Mutating a minibinder against a coral phospholipase A2

The target is phospholipase A2 from Stylophora pistillata, possibly a single domain of it.

Target sequence: MAMKMYVWLIFLVLAPKQQVECSPSGSTEAISDEKGVSWARSKRNFLQFGLMILCEVGRNPLDYNGYGCYCGLGGRGTPVDEIDECCYIHDQCYIAIEKSNICSPFPVLSITYKRDGCSKCRGYSKWYLFNGKNSRCMKEVCECDREVVQCYKKYNSKFRNQYKGHDQSKC

Starting binder: QKKKKKSKNLLEFIIDVLQMFNDPEKEAQFEEFYEFFQQNRGGDSSKVKKFRKFLKEELGLDDDDVDIVIKLVFKQ

A model of the two together, with the target as the first chain:
């Protein structure tokens, strides 16, 4: 039961922007196919970030999902430790990207990017569709992720099992 | 020893993700590839090509991510 609820919450966070159009225009067949593709893209994005964590830190990336008050889910309150503060800063990094609209209309959580090795973000190029580099949006999201992974690596010896699955009501 | 820990953590991560997305066929396929390469030390180039194809087409990973998975799965 609790595991299924977490899966639902992750899907809501990782799902593409829902176009809640109340207009019954009769285009349901295209929407159904796009939803299937959108779920595959969301899974790919989740795996990409997790692989960066695995490569740089070596810890199961899901150890951070639900860690403290800020890691995984959107949060509130005071970060419980340095690792949780890494996540707070990462959340703020994503918020800044969203406010800049450089990824519009795509949700930041749906963005994939190009990197070299574990976490070196490739450069920006206007020709990114043809040369294996990043759009401005892709590069900025990559840098947010690189920064939190470096922060996780710095504090990895202070990882505290007591904060895995932290009770959000204590935040 | 750290490489073995990272490889085990990769297995657990991928399996957990595939369970979150309710994808038991891909879960079983990944597990089969992982176990094969733990026993065969990554020497079968045909099996490696099949694994890369699975990672790209079924898990949707790009070449950079596939390379990371391959590095973490194969024993040095």
């Amino acid at each position: 039961m609790a595991m299924k609820m977490y899966v639902w919450l992750i899907f809501l966070v990782l799902a593409p922007k829902q176009q809640v159009e109340c207009s019954p225009s009769g285009s349901t067949e295209a929407i159904s196919d796009e939803k299937g593709v959108s779920w595959a893209r969301s899974k790919r994005n989740f795996l990409q970030f997790g692989l960066m964590i695995l490569c740089e830190v070596g810890r199961n990336p899901l150890d951070y999902n639900g860690y403290g008050c800020y890691c995984g889910l959107g949060g509130r309150g005071t970060p419980v430790d340095e690792i949780d503060e890494c996540c707070y800063i990462h959340d703020q990094c994503y918020i800044a990207i969203e406010k800049s609209n450089i990824c519009s209309p795509f949700p930041v959580l749906s963005i994939t990017y190009k990197r070299d090795g574990c976490s070196k973000c490739r450069g920006y190029s206007k020709w990114y569709l043809f040369n294996g580099k990043n759009s401005r949006c892709m590069k900025e999201v990559c840098e947010c992720d690189r920064e939190v992974v470096q922060c996780y690596k710095k504090y990895n010896s202070k990882f505290r099992n007591q904060y895995k699955g932290h009770d959000q009501s204590k935040c | 020893q750290k490489k073995k820990k990272k490889s085990k953590n990769l297995l657990e991560f991928i399996i957990d993700v595939l369970q979150m997305f309710n994808d038991p066929e891909k879960e079983a396929q990944f597990e089969e590839f992982y176990e094969f390469f733990q026993q065969n030390r990554g020497g079968d180039s045909s099996k490696v090509k099949k694994f890369r194809k699975f990672l790209k087409e079924e898990l949707g990973l790009d070449d950079d991510d596939v390379d990371i998975v391959i590095k973490l799965v194969f024993k040095q």

All structures and effects here are computed rather than measured, with each outcome resting on how a model judges the interface.

Trial 1. What do the binder mutations D23->M, in a loop, and D65->S, in helix 4, do to the starting design?

Prediction: a gain. Position 23 trades a salt bridge with target K43 for contact with target K35 and W39, whose ring suits a flexible, nonpolar methionine. Position 65 gives up contact with target Q48 and L51, and its salt bridge to target R115 becomes a hydrogen bond. Binder F13 also reaches target F46 and L51. Either mutation could be responsible, and both enter the parent sequence, the best design so far.

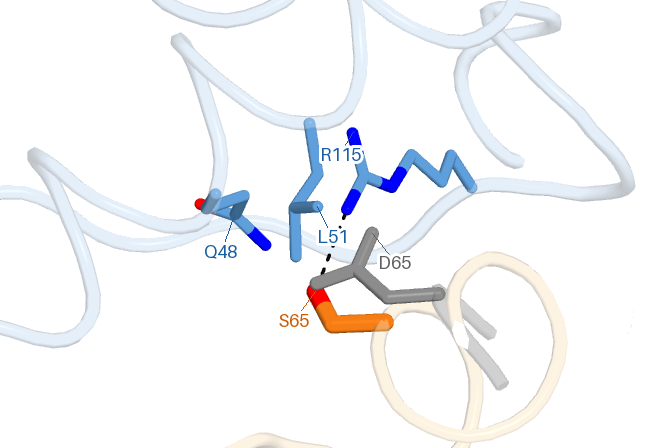
D65->S near target Q48, L51 and R115, with the old side chain gray, the new one orange and target residues blue. The close-ups each come from a single predicted structure, whose polar contacts are dashed; the text goes by what most predictions agree on, which may be fewer bonds.

Trial 2. How does the parent sequence respond to D16->Y, F21->V, G60->L and K71->F?

Prediction: a loss. Binder Y16 and V21 keep their predecessors' partners, while L60 settles against target G36 and A40, and F71 against target C55. However, binder K6 loses its hydrogen bond to the target C55 backbone, and binder F13 and M20 lose target L51 and L62 respectively. The added nonpolar bulk may disturb existing contacts.

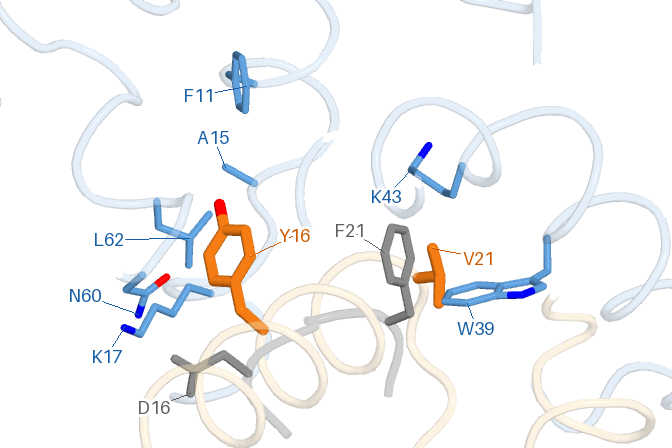
F21->V and D16->Y, with target residues including W39, K43 and L62.

Trial 3. What follows from M23->A together with D64->L in helix 4?

Prediction: a large loss. Alanine is too short to reach target K35 and W39. Binder L64 lies against target R115 and G117, but its side chain cannot replace the aspartate's hydrogen bond to the R115 backbone. Either missing interaction could explain the result.

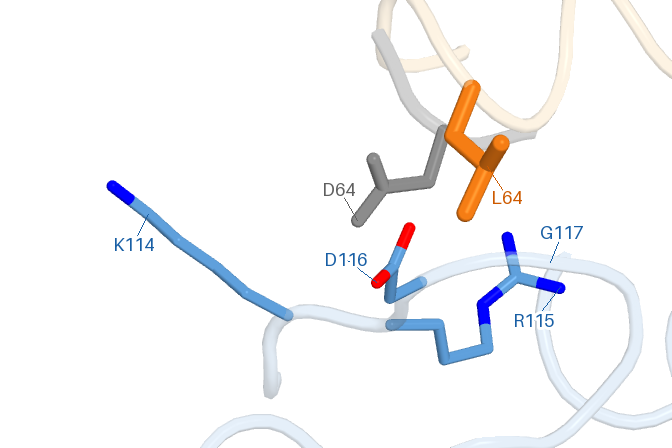
D64->L beside target K114, R115, D116 and G117.

Trial 4. Do Q19->E and M20->L, neighbors in helix 1, make a difference?

Prediction: essentially no change, so the parent sequence stays. Position 19 has no lasting target contact in either form. Binder L20 only grazes target V7, whereas methionine rested against target L62, suggesting that this contact is dispensable.

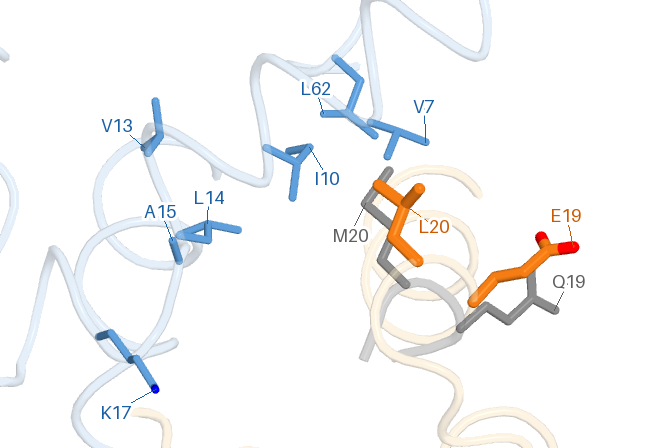
M20->L and Q19->E, with target residues including V7, V13 and L62.

Trial 5. What about F13->L in helix 1 with D62->L in a loop?

Prediction: the loss is large, and the binder can no longer be placed reliably. In the parent sequence, F13 nestles among target F46, L47, G50, L51, L54, P61 and L62, while binder D62 is peripheral. Leucine may underfill the hydrophobic site that the ring occupied, though the mutations are not tested separately.

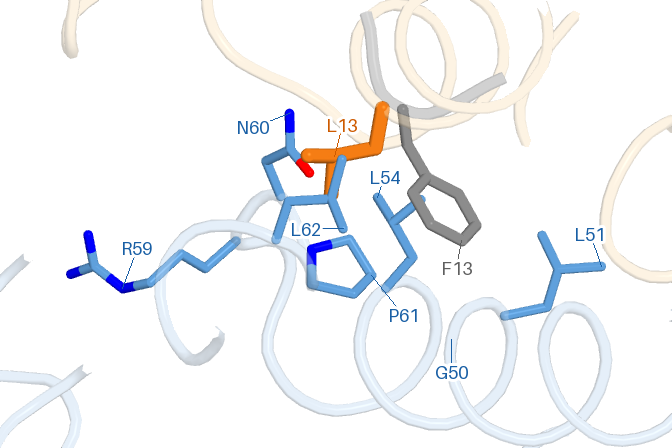
F13->L laid onto the parent pose, with target residues including L51, L54, P61 and L62.

Trial 6. Where do L10->M, M20->S, F21->I and I68->M take the design?

Prediction: to a large loss, with a shifted pose. The new methionines keep the old partners, target L54 for position 10 and target L51 and C55 for position 68. Binder S20 loses touch with the target, and I21 exchanges target W39 for L12. Several altered nonpolar shapes together may unsettle the fit.

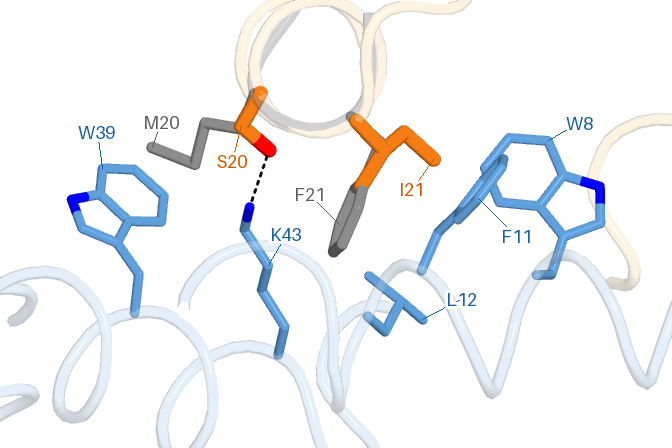
F21->I and M20->S, with the old binder laid onto the new pose near target L12, W39 and K43.

Trial 7. What is the effect of F21->R, G60->Q, L61->I and L72->A?

Prediction: about even, and none is kept. Binder R21 hydrogen-bonds to the target K43 backbone but brings two positive charges together. Binder I61 and A72 loosen their hold on the target's leucines, and Q60 only brushes target R44. New contacts elsewhere, including binder S65 with target L51, may compensate.

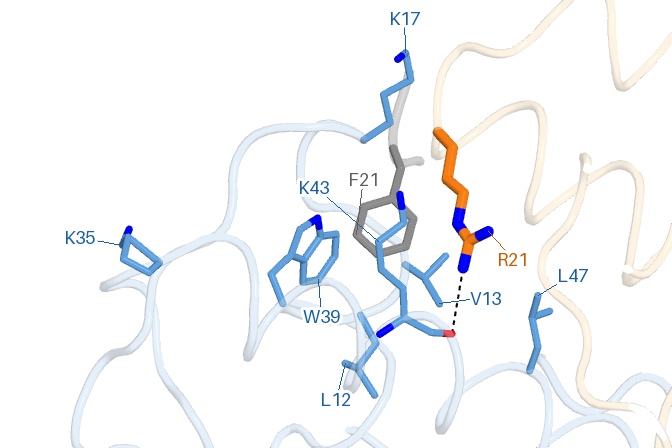
F21->R, with target residues including W39, K43 and L47.

Trial 8. How do L18->W, G60->L, D64->T and V69->I fare together?

Prediction: a large loss, with no dependable binding pose. In the parent sequence, L18 meets target W39, V69 meets target L51, and D64 bonds to the target R115 backbone. Larger side chains might crowd the interface, and threonine might miss that bond, but the cause remains open.

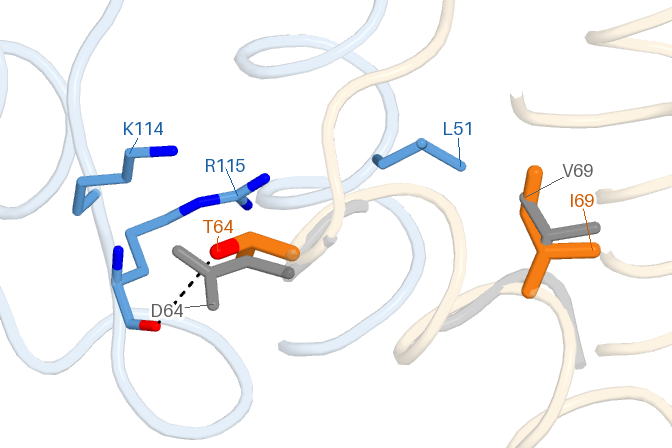
D64->T and V69->I near target L51, K114 and R115.

Trial 9. What happens with F21->W in helix 1 and K71->I in helix 4?

Prediction: no appreciable change, and the parent sequence stands. The larger ring keeps target K43 and reaches target L12, F46 and L47, but binder positions 18 and 21 both lose target W39. Binder I71 makes no lasting contact. The tryptophan appears to redistribute contact without improving it.

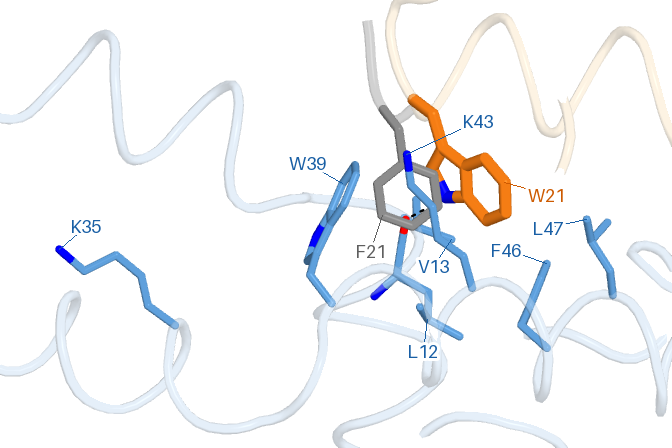
F21->W, with target residues including L12, W39, K43, F46 and L47.

Trial 10. What comes of the adjacent loop mutations L61->Y and D62->K?

Prediction: a large loss that leaves the binder's placement uncertain. Binder L61 fits against target L47 and L51, where tyrosine may be too bulky. A lysine at position 62 could also be repelled by nearby target R44 and R115.

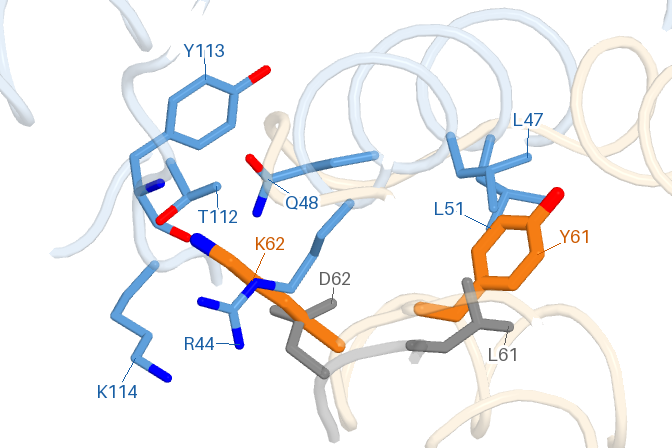
L61->Y and D62->K laid onto the parent pose, with target residues including R44, L47 and L51.

Trial 11. How does the set E12->Q, M20->I, L59->Y and I68->L perform?

Prediction: it brings a large loss. Binder Q12 stays marginal, I20 only skims the target, and position 59 moves from target W39 to L47. Binder L68 keeps target C55 but loses L51, perhaps because leucine branches differently from isoleucine. New hydrogen bonds form to target K43, R44 and N60, so the contacts do not readily explain the size of the loss.

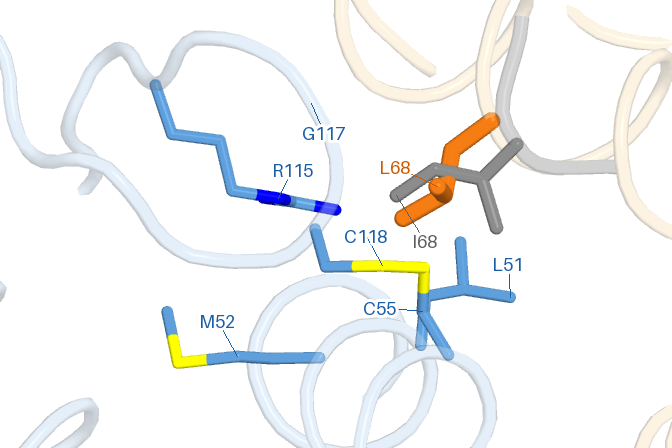
I68->L, with target residues including L51, C55 and R115.

Trial 12. What results from K6->R, D16->Q and F21->L in helix 1, plus L59->I in helix 3?

Prediction: a gain, and all four join the parent sequence. Binder R6 preserves the hydrogen bond to the target C55 backbone, and L21 still meets target W39 and K43. The longer, neutral Q16 keeps target L62 and adds a hydrogen bond to target N60. The backbones of binder I59 and G60 now bond to target K43 and R44, while binder positions 18, 23 and 59 release target W39. The new hydrogen bonds may help, although similar ones accompanied the loss in trial 11.

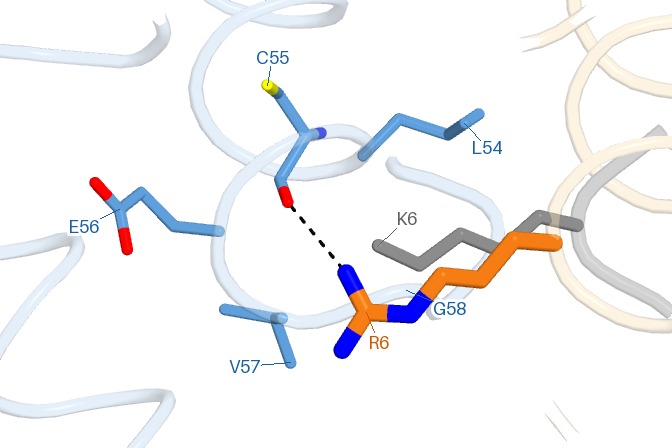
K6->R beside target L54, C55, E56, V57 and G58.

Trial 13. How does the new parent sequence take R6->A, F13->M, N22->Y and V69->I?

Prediction: a large loss, without a trustworthy pose. Alanine removes the long side chain that reached target C55 and G58, and methionine lacks the broad ring of binder F13. Binder N22 was peripheral, while V69 touched target L51. This echoes trial 5, but V69->I also appeared in the loss of trial 8, so F13 cannot be singled out.

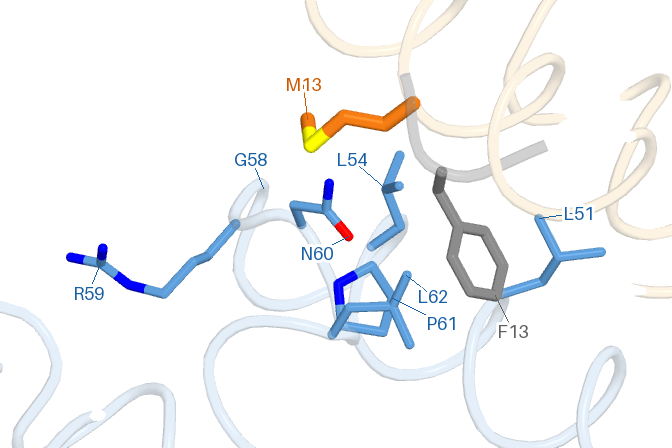
F13->M laid onto the parent pose, with target residues including L51, L54, P61 and L62.

Trial 14. What do E12->L and I59->A do?

Prediction: a loss, and the pose moves. Position 12 remains at the fringe of target N60. Binder A59 loses the backbone hydrogen bond to target K43, and binder L21 also parts from K43. Alanine has the same backbone groups, so the isoleucine side chain may have helped position them.

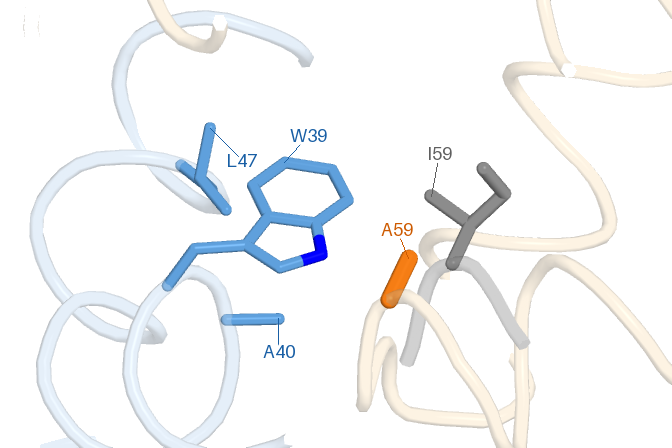
I59->A near target W39, A40 and L47.

Trial 15. What is the outcome of L10->F with S65->A?

Prediction: a large loss. Binder F10 keeps target L54 and extends to target L51, which binder F13 loses, suggesting that the rings compete for space. Binder A65 lacks the hydroxyl that bonded to target R115, and binder D64 also loses close contact with that arginine. Either mutation could be the cause.

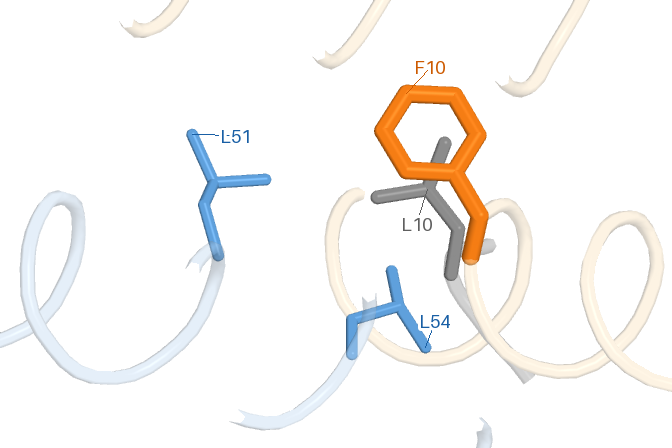
L10->F beside target L51 and L54.

Trial 16. Does anything change with E12->K in helix 1 and P24->H in helix 2?

Prediction: the result is about level, and neither is kept. Position 12 only brushes target N60 with either charge, and position 24 has no regular target partner. Binder D64 loses its salt bridge to target R122 at no evident cost.

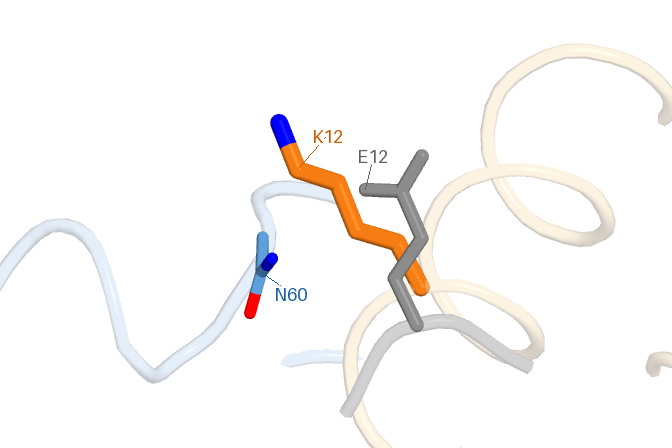
E12->K near target N60.

The best design is the one from trial 12, a predicted gain over the start that carries K6->R, D16->Q, F21->L, D23->M, L59->I and D65->S.

Final binder: QKKKKRSKNLLEFIIQVLQMLNMPEKEAQFEEFYEFFQQNRGGDSSKVKKFRKFLKEEIGLDDDSVDIVIKLVFKQ

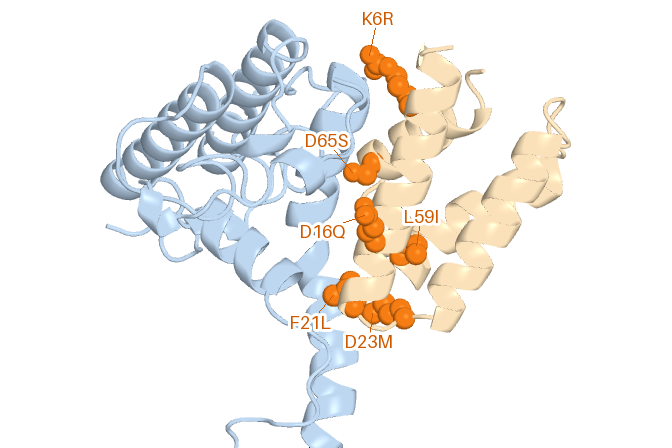
The final complex, with the target pale blue, the binder pale orange and side chains that differ from the start as orange spheres.

The predictions favor a binder that closely covers the target's hydrophobic patch around F46, L47, L51, L54 and L62. Binder F13 supplies the central aromatic ring, supported by aliphatic L10, V17, L61, I68 and V69. Around this patch, the favored design offers hydrogen-bonding side chains, with R6 at the target C55 backbone, Q16 at target N60, and D64 and S65 at target R115. The backbone of binder I59 and G60 engages target K43 and R44. Binder positions 12, 19 and 24 appear tolerant, and position 21 accepts varied side chains, although the beta-branched valine and isoleucine appear there only in losses.

Because mutations always came in groups, lessons about single positions are inferences. With that caution, the predictions favor avoiding nonaromatic replacements for binder F13, bulky rings at positions 10 and 61, leucine in place of G60, and nonpolar side chains at positions 64 and 65.